# Swapping interface residues in a nanobody against a DUF3303 protein

The target is a bacterial DUF3303 domain-containing protein: MLYMIIERFHPHQLRTLYQRFDEKGRMLPEGVRYINSWIDENVTVCYQVMESESIEQLQEWVGRWNDLADFEIIPLITSAQAKEKVLGGK

The starting nanobody, numbered sequentially along its chain: QVQLVESGGGLVRTGGSLRLSCAASGSFSSISVAKWYRQAPGLQREWIATIASNGAVTYASSVEGRFTGSRENEETVYLYLNNLEPEDTAVYYCEVSIHPFMPDYWGQGTQVTVSS

Computed backbone of the complex, before any changes:
């Protein structure tokens, strides 16, 4: 299942983020996969797409990083799924 | 466009040694963090070691003292497997992380077989 992760960096924590990454990598738990991410021009927010078996595994991963940023987890569906949800098979 | 080449697996006797190699190539192929995993038939993939950007290595307790990870350079890491046991038989593969905002990359794996 796909999720959007919005990561709002705490002030002055990007250097620490890079240092932790250089030491430990991404630290993904089993069942969580990184797809891609984009950063705003001012380098304050990361918009990241991840695939996970459950939201609980994503929350575990967030716990390894949430000292550096505030996180919002948004479950995603496809455009076709959104159409079916809105129209109910009509 | 990062490509990984793993090598160094093979058949060895109990008590034998091997050196596994993981080499990255392509654009932006400087390894930040490398991790070694193994997977025996019918079992879950097991983390073995993490090689940090500065060359520091951490190990799973199951292999500590027998396996040694090292960084040759920005593009190549090794895993030295010593005092091998039949339980070490598995496909070994590395995962490399280049940048926080890029995907991680995996090799195809290299078979290690330890005979009694």
């Amino acid at each position: 299942m796909l999720y959007m992760i919005i990561e709002r960096f705490h002030p002055h924590q990007l250097r620490t983020l890079y240092q932790r990454f250089d030491e430990k990598g991404r630290m993904l738990p089993e069942g969580v996969r990184y797809i891609n991410s984009w950063i705003d021009e001012n380098v304050t927010v990361c918009y990241q797409v991840m695939e996970s078996e459950s939201i609980e595994q994503l929350q575990e991963w967030v716990g390894r990083w949430n000292d550096l940023a505030d996180f919002e987890i948004i479950p995603l569906i496809t455009s076709a799924q959104a159409k079916e949800k809105v129209l109910g098979g009509k | 466009q990062v490509q990984l080449v793993e090598s160094g697996g093979g058949l060895v006797r109990t008590g034998g040694s091997l050196r596994l190699s993981c080499a990255a190539s392509g654009s932006f192929s400087s390894i930040s963090v490398a991790k070694w995993y193994r997977q025996a038939p019918g079992l879950q993939r097991e983390w073995i070691a993490t090689i940090a950007s500065n060359g520091a290595v951490t190990y799973a307790s199951s292999v500590e003292g027998r396996f040694t990870g090292s960084r040759e350079n920005e593009e190549t890491v090794y895993l030295y497997l010593n005092n091998l046991e039949p339980e070490d038989t598995a496909v070994y593969y590395c995962e490399v992380s280049i940048h926080p905002f890029m995907p991680d990359y995996w090799g195809q794996g290299t078979q290690v077989t330890v005979s009694s």

All structures and changes in binding described here are computational predictions, with no measurement to confirm them.

## Step 1: A52N

The starting design is the first reference for comparison. Its A52, in CDR2, rests against E23 on a target helix. Asparagine here is expected to hurt binding. The variant has no reliable pose, so the cause is uncertain, but a larger polar group may fit poorly so close to the helix.

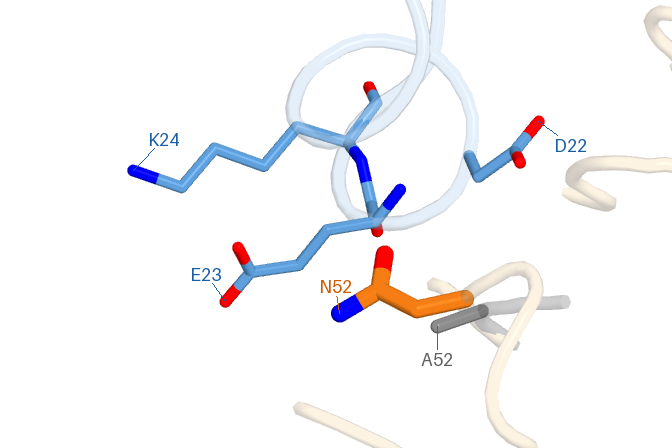
A52N laid onto the reference pose near target D22, E23 and K24, with the old side chain gray, the new one orange and target residues blue. These views use one predicted model apiece and draw its polar contacts as dashes; the discussion ignores those that don't recur across predictions.

## Step 2: D104I

In CDR3, D104 forms a salt bridge with R26 on a target loop. With isoleucine, the nanobody is much less likely to bind, by the model. No dependable pose emerges. An uncharged side chain cannot pair with arginine, which plausibly explains the loss.

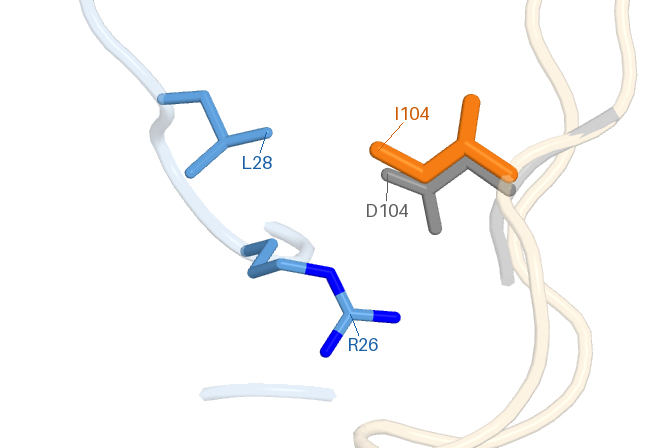
D104I laid onto the reference pose near target R26 and L28.

## Step 3: M102W

M102 of CDR3 hydrogen-bonds to target R26 through its backbone. The swap to tryptophan is expected to hurt badly, and it leaves the complex unresolved. Tryptophan has the same backbone groups, so its bulk may be displacing the loop.

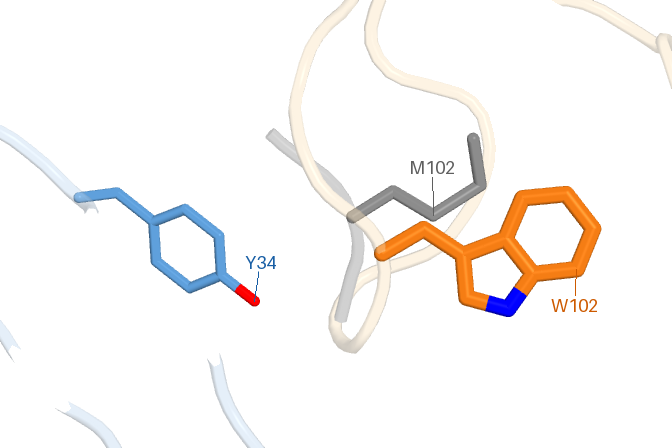
M102W beside target Y34.

## Step 4: H99F

H99, also in CDR3, lies against Y18 on the target helix. By the model, phenylalanine makes binding less likely. Its placement is uncertain, but the result suggests that a more hydrophobic ring is of no benefit here.

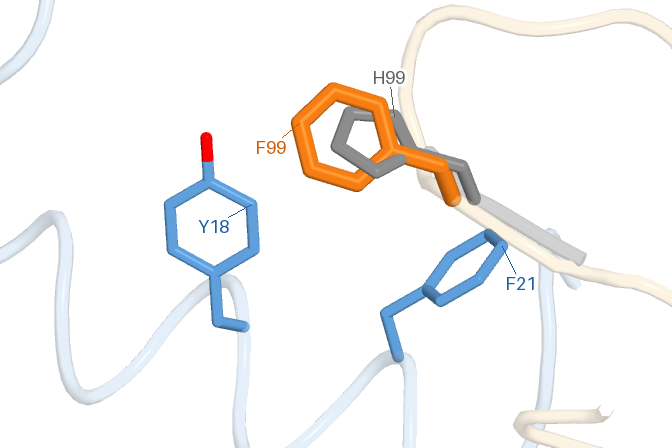
H99F beside target Y18 and F21.

## Step 5: S97W/F101V

These CDR3 swaps replace S97, which touches target F21, and F101, which reaches F9, I39 and C46 on the target's strands. Together they are expected to hurt greatly, and no trustworthy pose results. Tryptophan may crowd its site or valine may fall short of the strands; this step cannot separate the two.

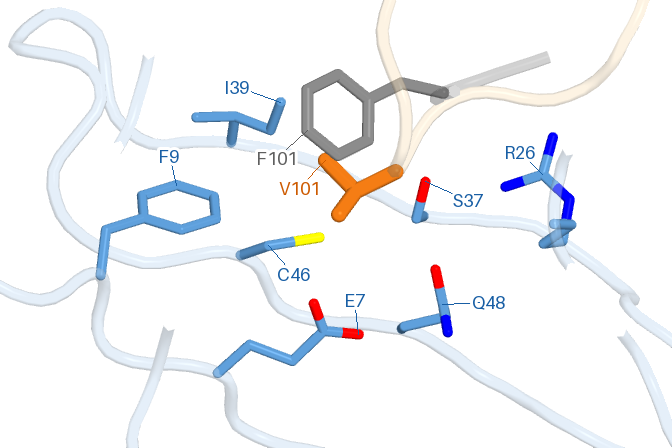
F101V among target E7, F9, R26, S37, I39, C46 and Q48.

## Step 6: S32G/D104S

S32 in CDR1 touches target F21 and hydrogen-bonds to target D22, while D104 pairs with target R26. The double variant is far less likely to bind, by the model, and cannot be placed with confidence. Losing the charge at 104 would fit step 2, though a more flexible CDR1 could also contribute.

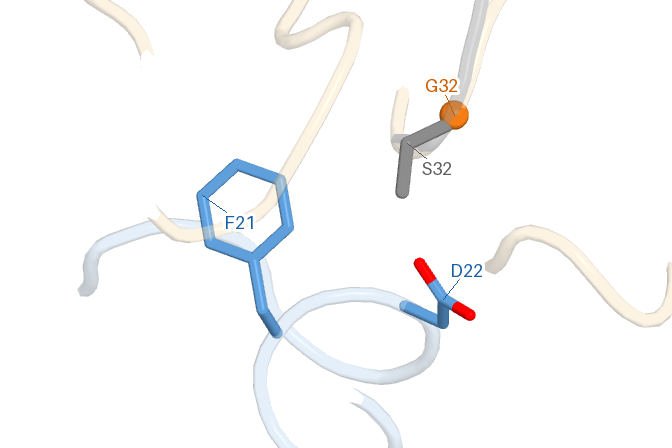
S32G laid onto the reference pose near target F21 and D22.

## Step 7: P100A

P100 in CDR3 nestles against target L17, Y18 and F21, and its backbone hydrogen-bonds to target R26. Alanine is expected to hurt. Without a settled pose, one can only infer that proline's ring fills this patch and holds the loop in a useful shape.

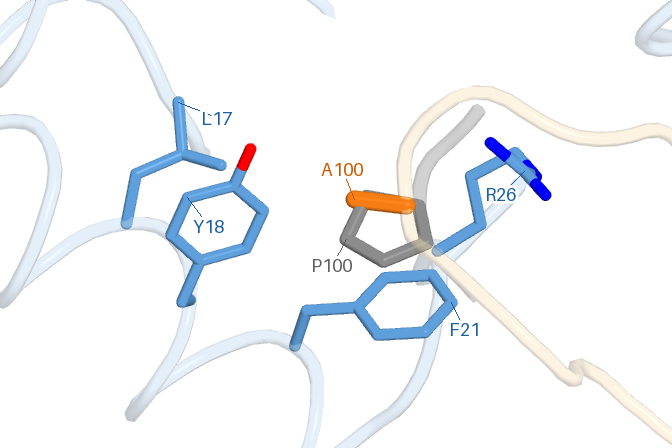
P100A beside target L17, Y18, F21 and R26.

## Step 8: H99D

This swap puts an acid in place of H99, the neighbor of target Y18. It is expected to help greatly, and the variant becomes the reference. D99 only grazes target Y18, F21 and R26, while the binder's F101 gains contact with Y18. Removing the ring may let the loop settle, which would also fit the phenylalanine result. A negative charge near R26 could help too, although no salt bridge appears.

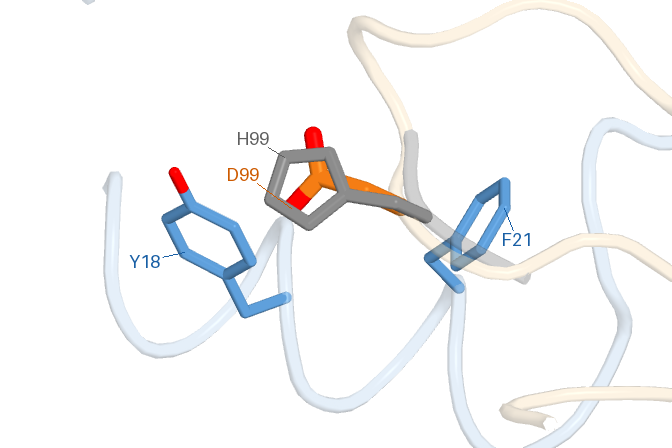
H99D beside target Y18 and F21.

## Step 9: S29A/S53K

S29 in CDR1 makes no lasting contact with the target. S53 in CDR2 lies against target D22, with a hydrogen bond between their backbones. The pair of swaps makes binding more likely, by the model, and both enter the reference. A29 stays out of the interface, whereas K53 keeps the serine's contacts and adds a salt bridge to D22. That charge pair is the probable source of the gain.

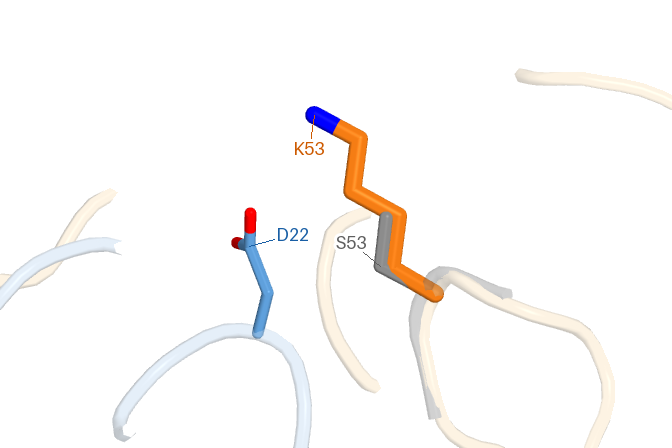
S53K beside target D22.

## Step 10: P100L

Leucine replaces P100, which sits on target L17, Y18 and F21 and bonds to R26 through its backbone. This swap is expected to hurt severely. L100 keeps all the same partners, so the contacts do not explain the result. Since alanine also fares poorly, proline's backbone constraint may be what matters.

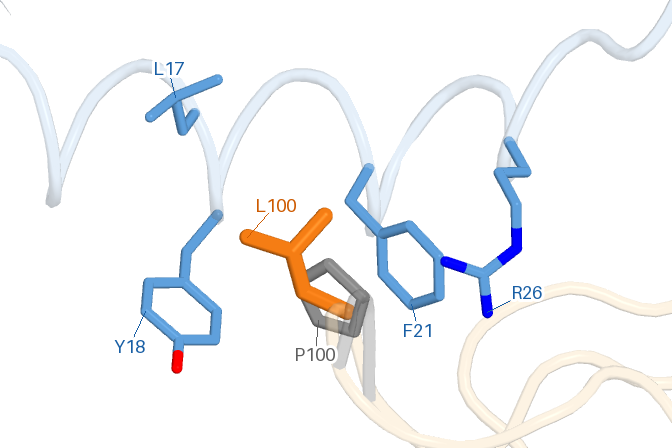
P100L beside target L17, Y18, F21 and R26.

## Step 11: S32A

This swap removes the hydroxyl from S32, which touches target F21 and hydrogen-bonds to D22. Predicted binding is essentially unchanged, and the reference keeps serine. A32 still meets F21 but loses the hydrogen bond, suggesting that this bond contributes little.

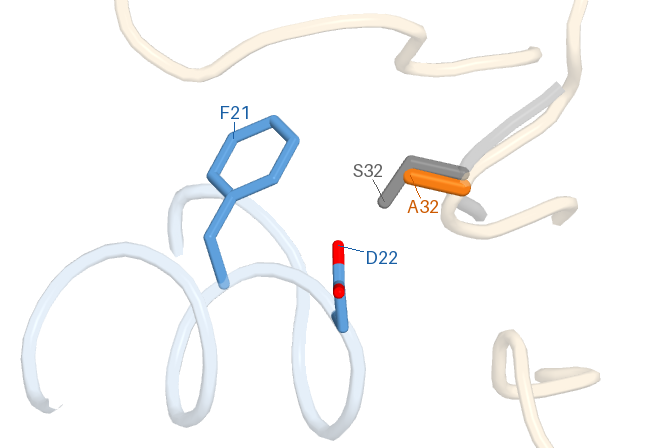
S32A beside target F21 and D22.

## Step 12: K53S

K53, which meets target D22 through packing, a backbone hydrogen bond and a salt bridge, returns to serine while A29 stays. By the model, this variant is less likely to bind. Of those contacts, only the salt bridge disappears. The comparison isolates lysine and supports crediting it for the gain in step 9.

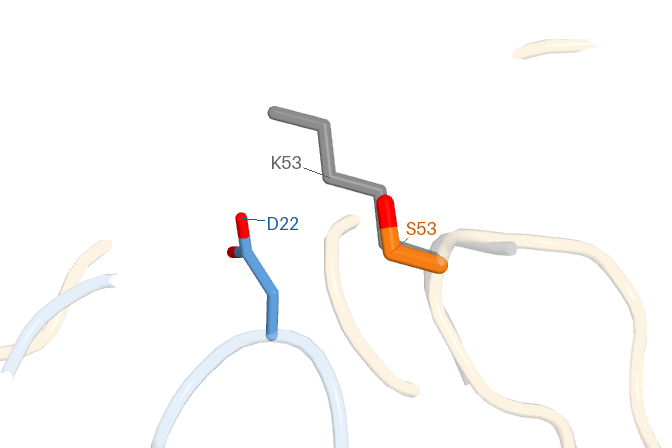
K53S beside target D22.

## Step 13: S97L

S97 offers target F21 a small polar side chain. Leucine in its place is expected to help, and it is carried into the reference. L97 touches both F21 and G25 of the target, and the binder's P103 picks up target N36. A larger hydrophobic group probably covers the aromatic ring better, with room available beside the glycine.

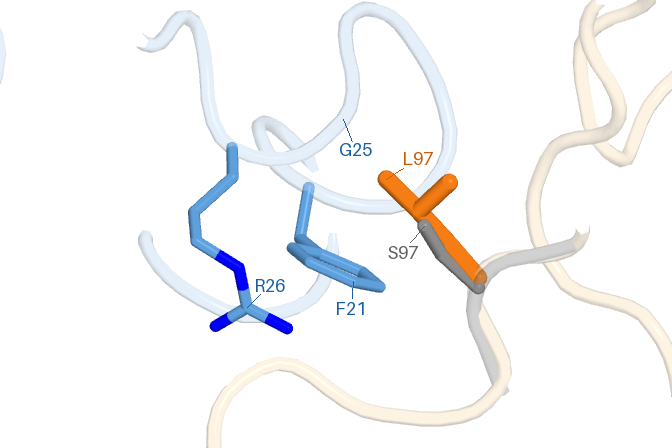
S97L beside target F21, G25 and R26.

## Step 14: F101I

In the reference, F101 touches target F9, L17, Y18, I39 and C46, and its backbone hydrogen-bonds to Y34 and S37. Isoleucine makes binding much less likely, by the model. I101 retains only target I39. The binder's M102 loses its backbone bond to target Y34, and P103 loses Y34 and N36, although D99 gains a backbone bond to target R26. The aromatic ring seems to anchor the loop between helix and strands in a way that a shorter, branched group cannot.

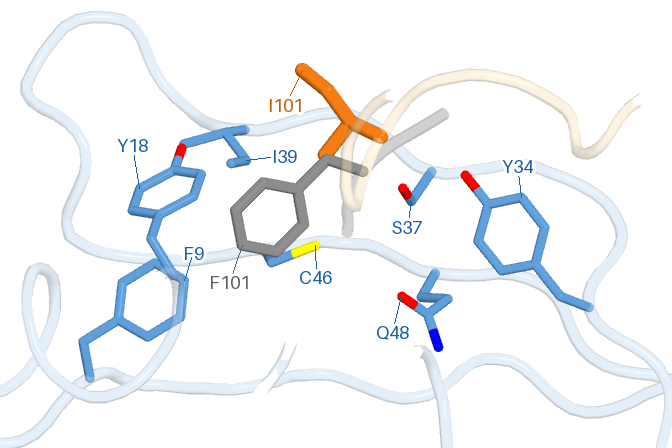
F101I among target F9, Y18, Y34, S37, I39, C46 and Q48.

## Step 15: L97F

L97, lying against target F21 and G25, becomes phenylalanine. The swap is expected neither to help nor to hurt appreciably, so leucine stays. F97 also reaches target R26, and D99 gains a backbone bond to that arginine. However, F101 loses target L17 and P103 loses target N36, so gains and losses may cancel.

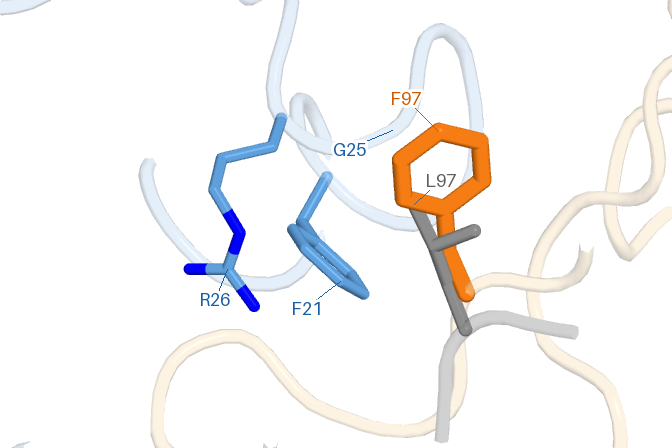
L97F beside target F21, G25 and R26.

## Step 16: L97S/D99H

Two starting residues return, replacing L97 on target F21 and G25, and D99, which brushes target Y18, F21 and R26. The combination is expected to hurt substantially. S97 reaches only F21, and H99 lies against Y18 and hydrogen-bonds to it. Meanwhile F101 loses target L17 and Y18, and P103 loses target N36. This agrees with steps 8 and 13, and suggests that a ring at 99 competes with F101 for Y18.

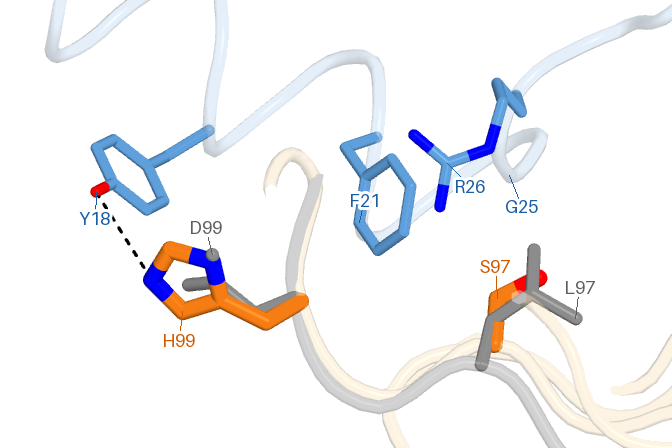
L97S/D99H beside target Y18, F21, G25 and R26.

## Step 17: S32I/L97A

Both replaced residues touch target F21; S32 also hydrogen-bonds to target D22, and L97 reaches target G25. By the model, the variant is far less likely to bind. I32 contacts F21 and D22 without the hydrogen bond, A97 no longer reaches G25, and the binder's V33 loses D22. Since that bond seems dispensable in step 11, crowding at 32, reduced packing at 97, or both are likelier causes.

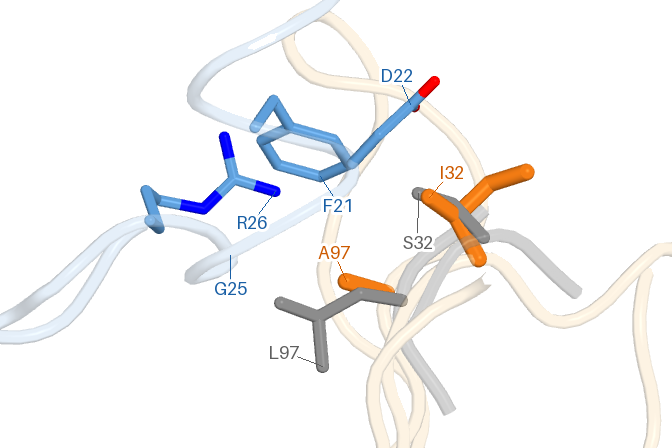
S32I/L97A beside target F21, D22, G25 and R26.

## Step 18: P100V/F101S

These swaps replace P100, on the target helix at L17, Y18 and F21, and F101, which spans from that helix to the strands. They are expected to hurt a great deal. V100 loses L17 but adds a backbone bond to target Y34, and S101 has only a hydrogen bond to target S37. P103 loses Y34, while D99 and D104 gain contacts with target R26. Earlier single swaps at both positions are unfavorable, so either change could account for the loss.

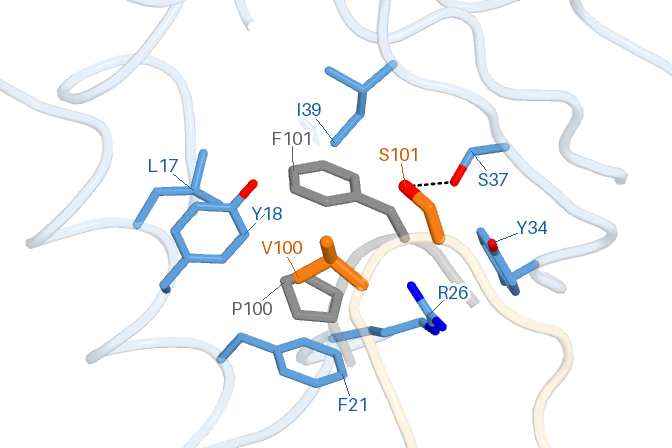
P100V/F101S among target L17, Y18, F21, R26, Y34, S37 and I39.

## The resulting design

The best design is the reference from step 13, carrying S29A/S53K/S97L/H99D. It has a confidently modelled interface and is much more likely to bind than the starting nanobody, by the model.

Its sequence is: QVQLVESGGGLVRTGGSLRLSCAASGSFASISVAKWYRQAPGLQREWIATIAKNGAVTYASSVEGRFTGSRENEETVYLYLNNLEPEDTAVYYCEVLIDPFMPDYWGQGTQVTVSS

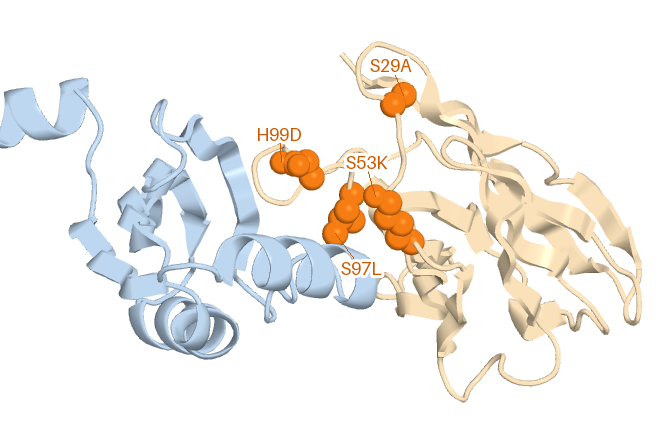
The final complex, with the target pale blue, the binder pale orange and side chains that differ from the start as orange spheres.

## What the predictions favor against this target

The predictions favor an interface carried mainly by CDR3. Binder position 101 prefers phenylalanine, bridging L17 and Y18 on the target helix to F9, I39 and C46 on its strands. Position 100 prefers proline against the helix. At 97, leucine or phenylalanine covers target F21 and G25. At 99, aspartate does better than histidine or phenylalanine, apparently by leaving target Y18 available to F101.

Two charge pairs complement this hydrophobic core: binder K53 with target D22, and binder D104 with target R26. Small residues suit the helix contacts at binder positions 52 and 32, with alanine favored at the first and serine or alanine at the second.

The changes the predictions disfavor are replacing P100, shrinking F101, returning 97 to serine, removing either charge pair, and introducing asparagine at 52, an aromatic ring at 99 or tryptophan at 102.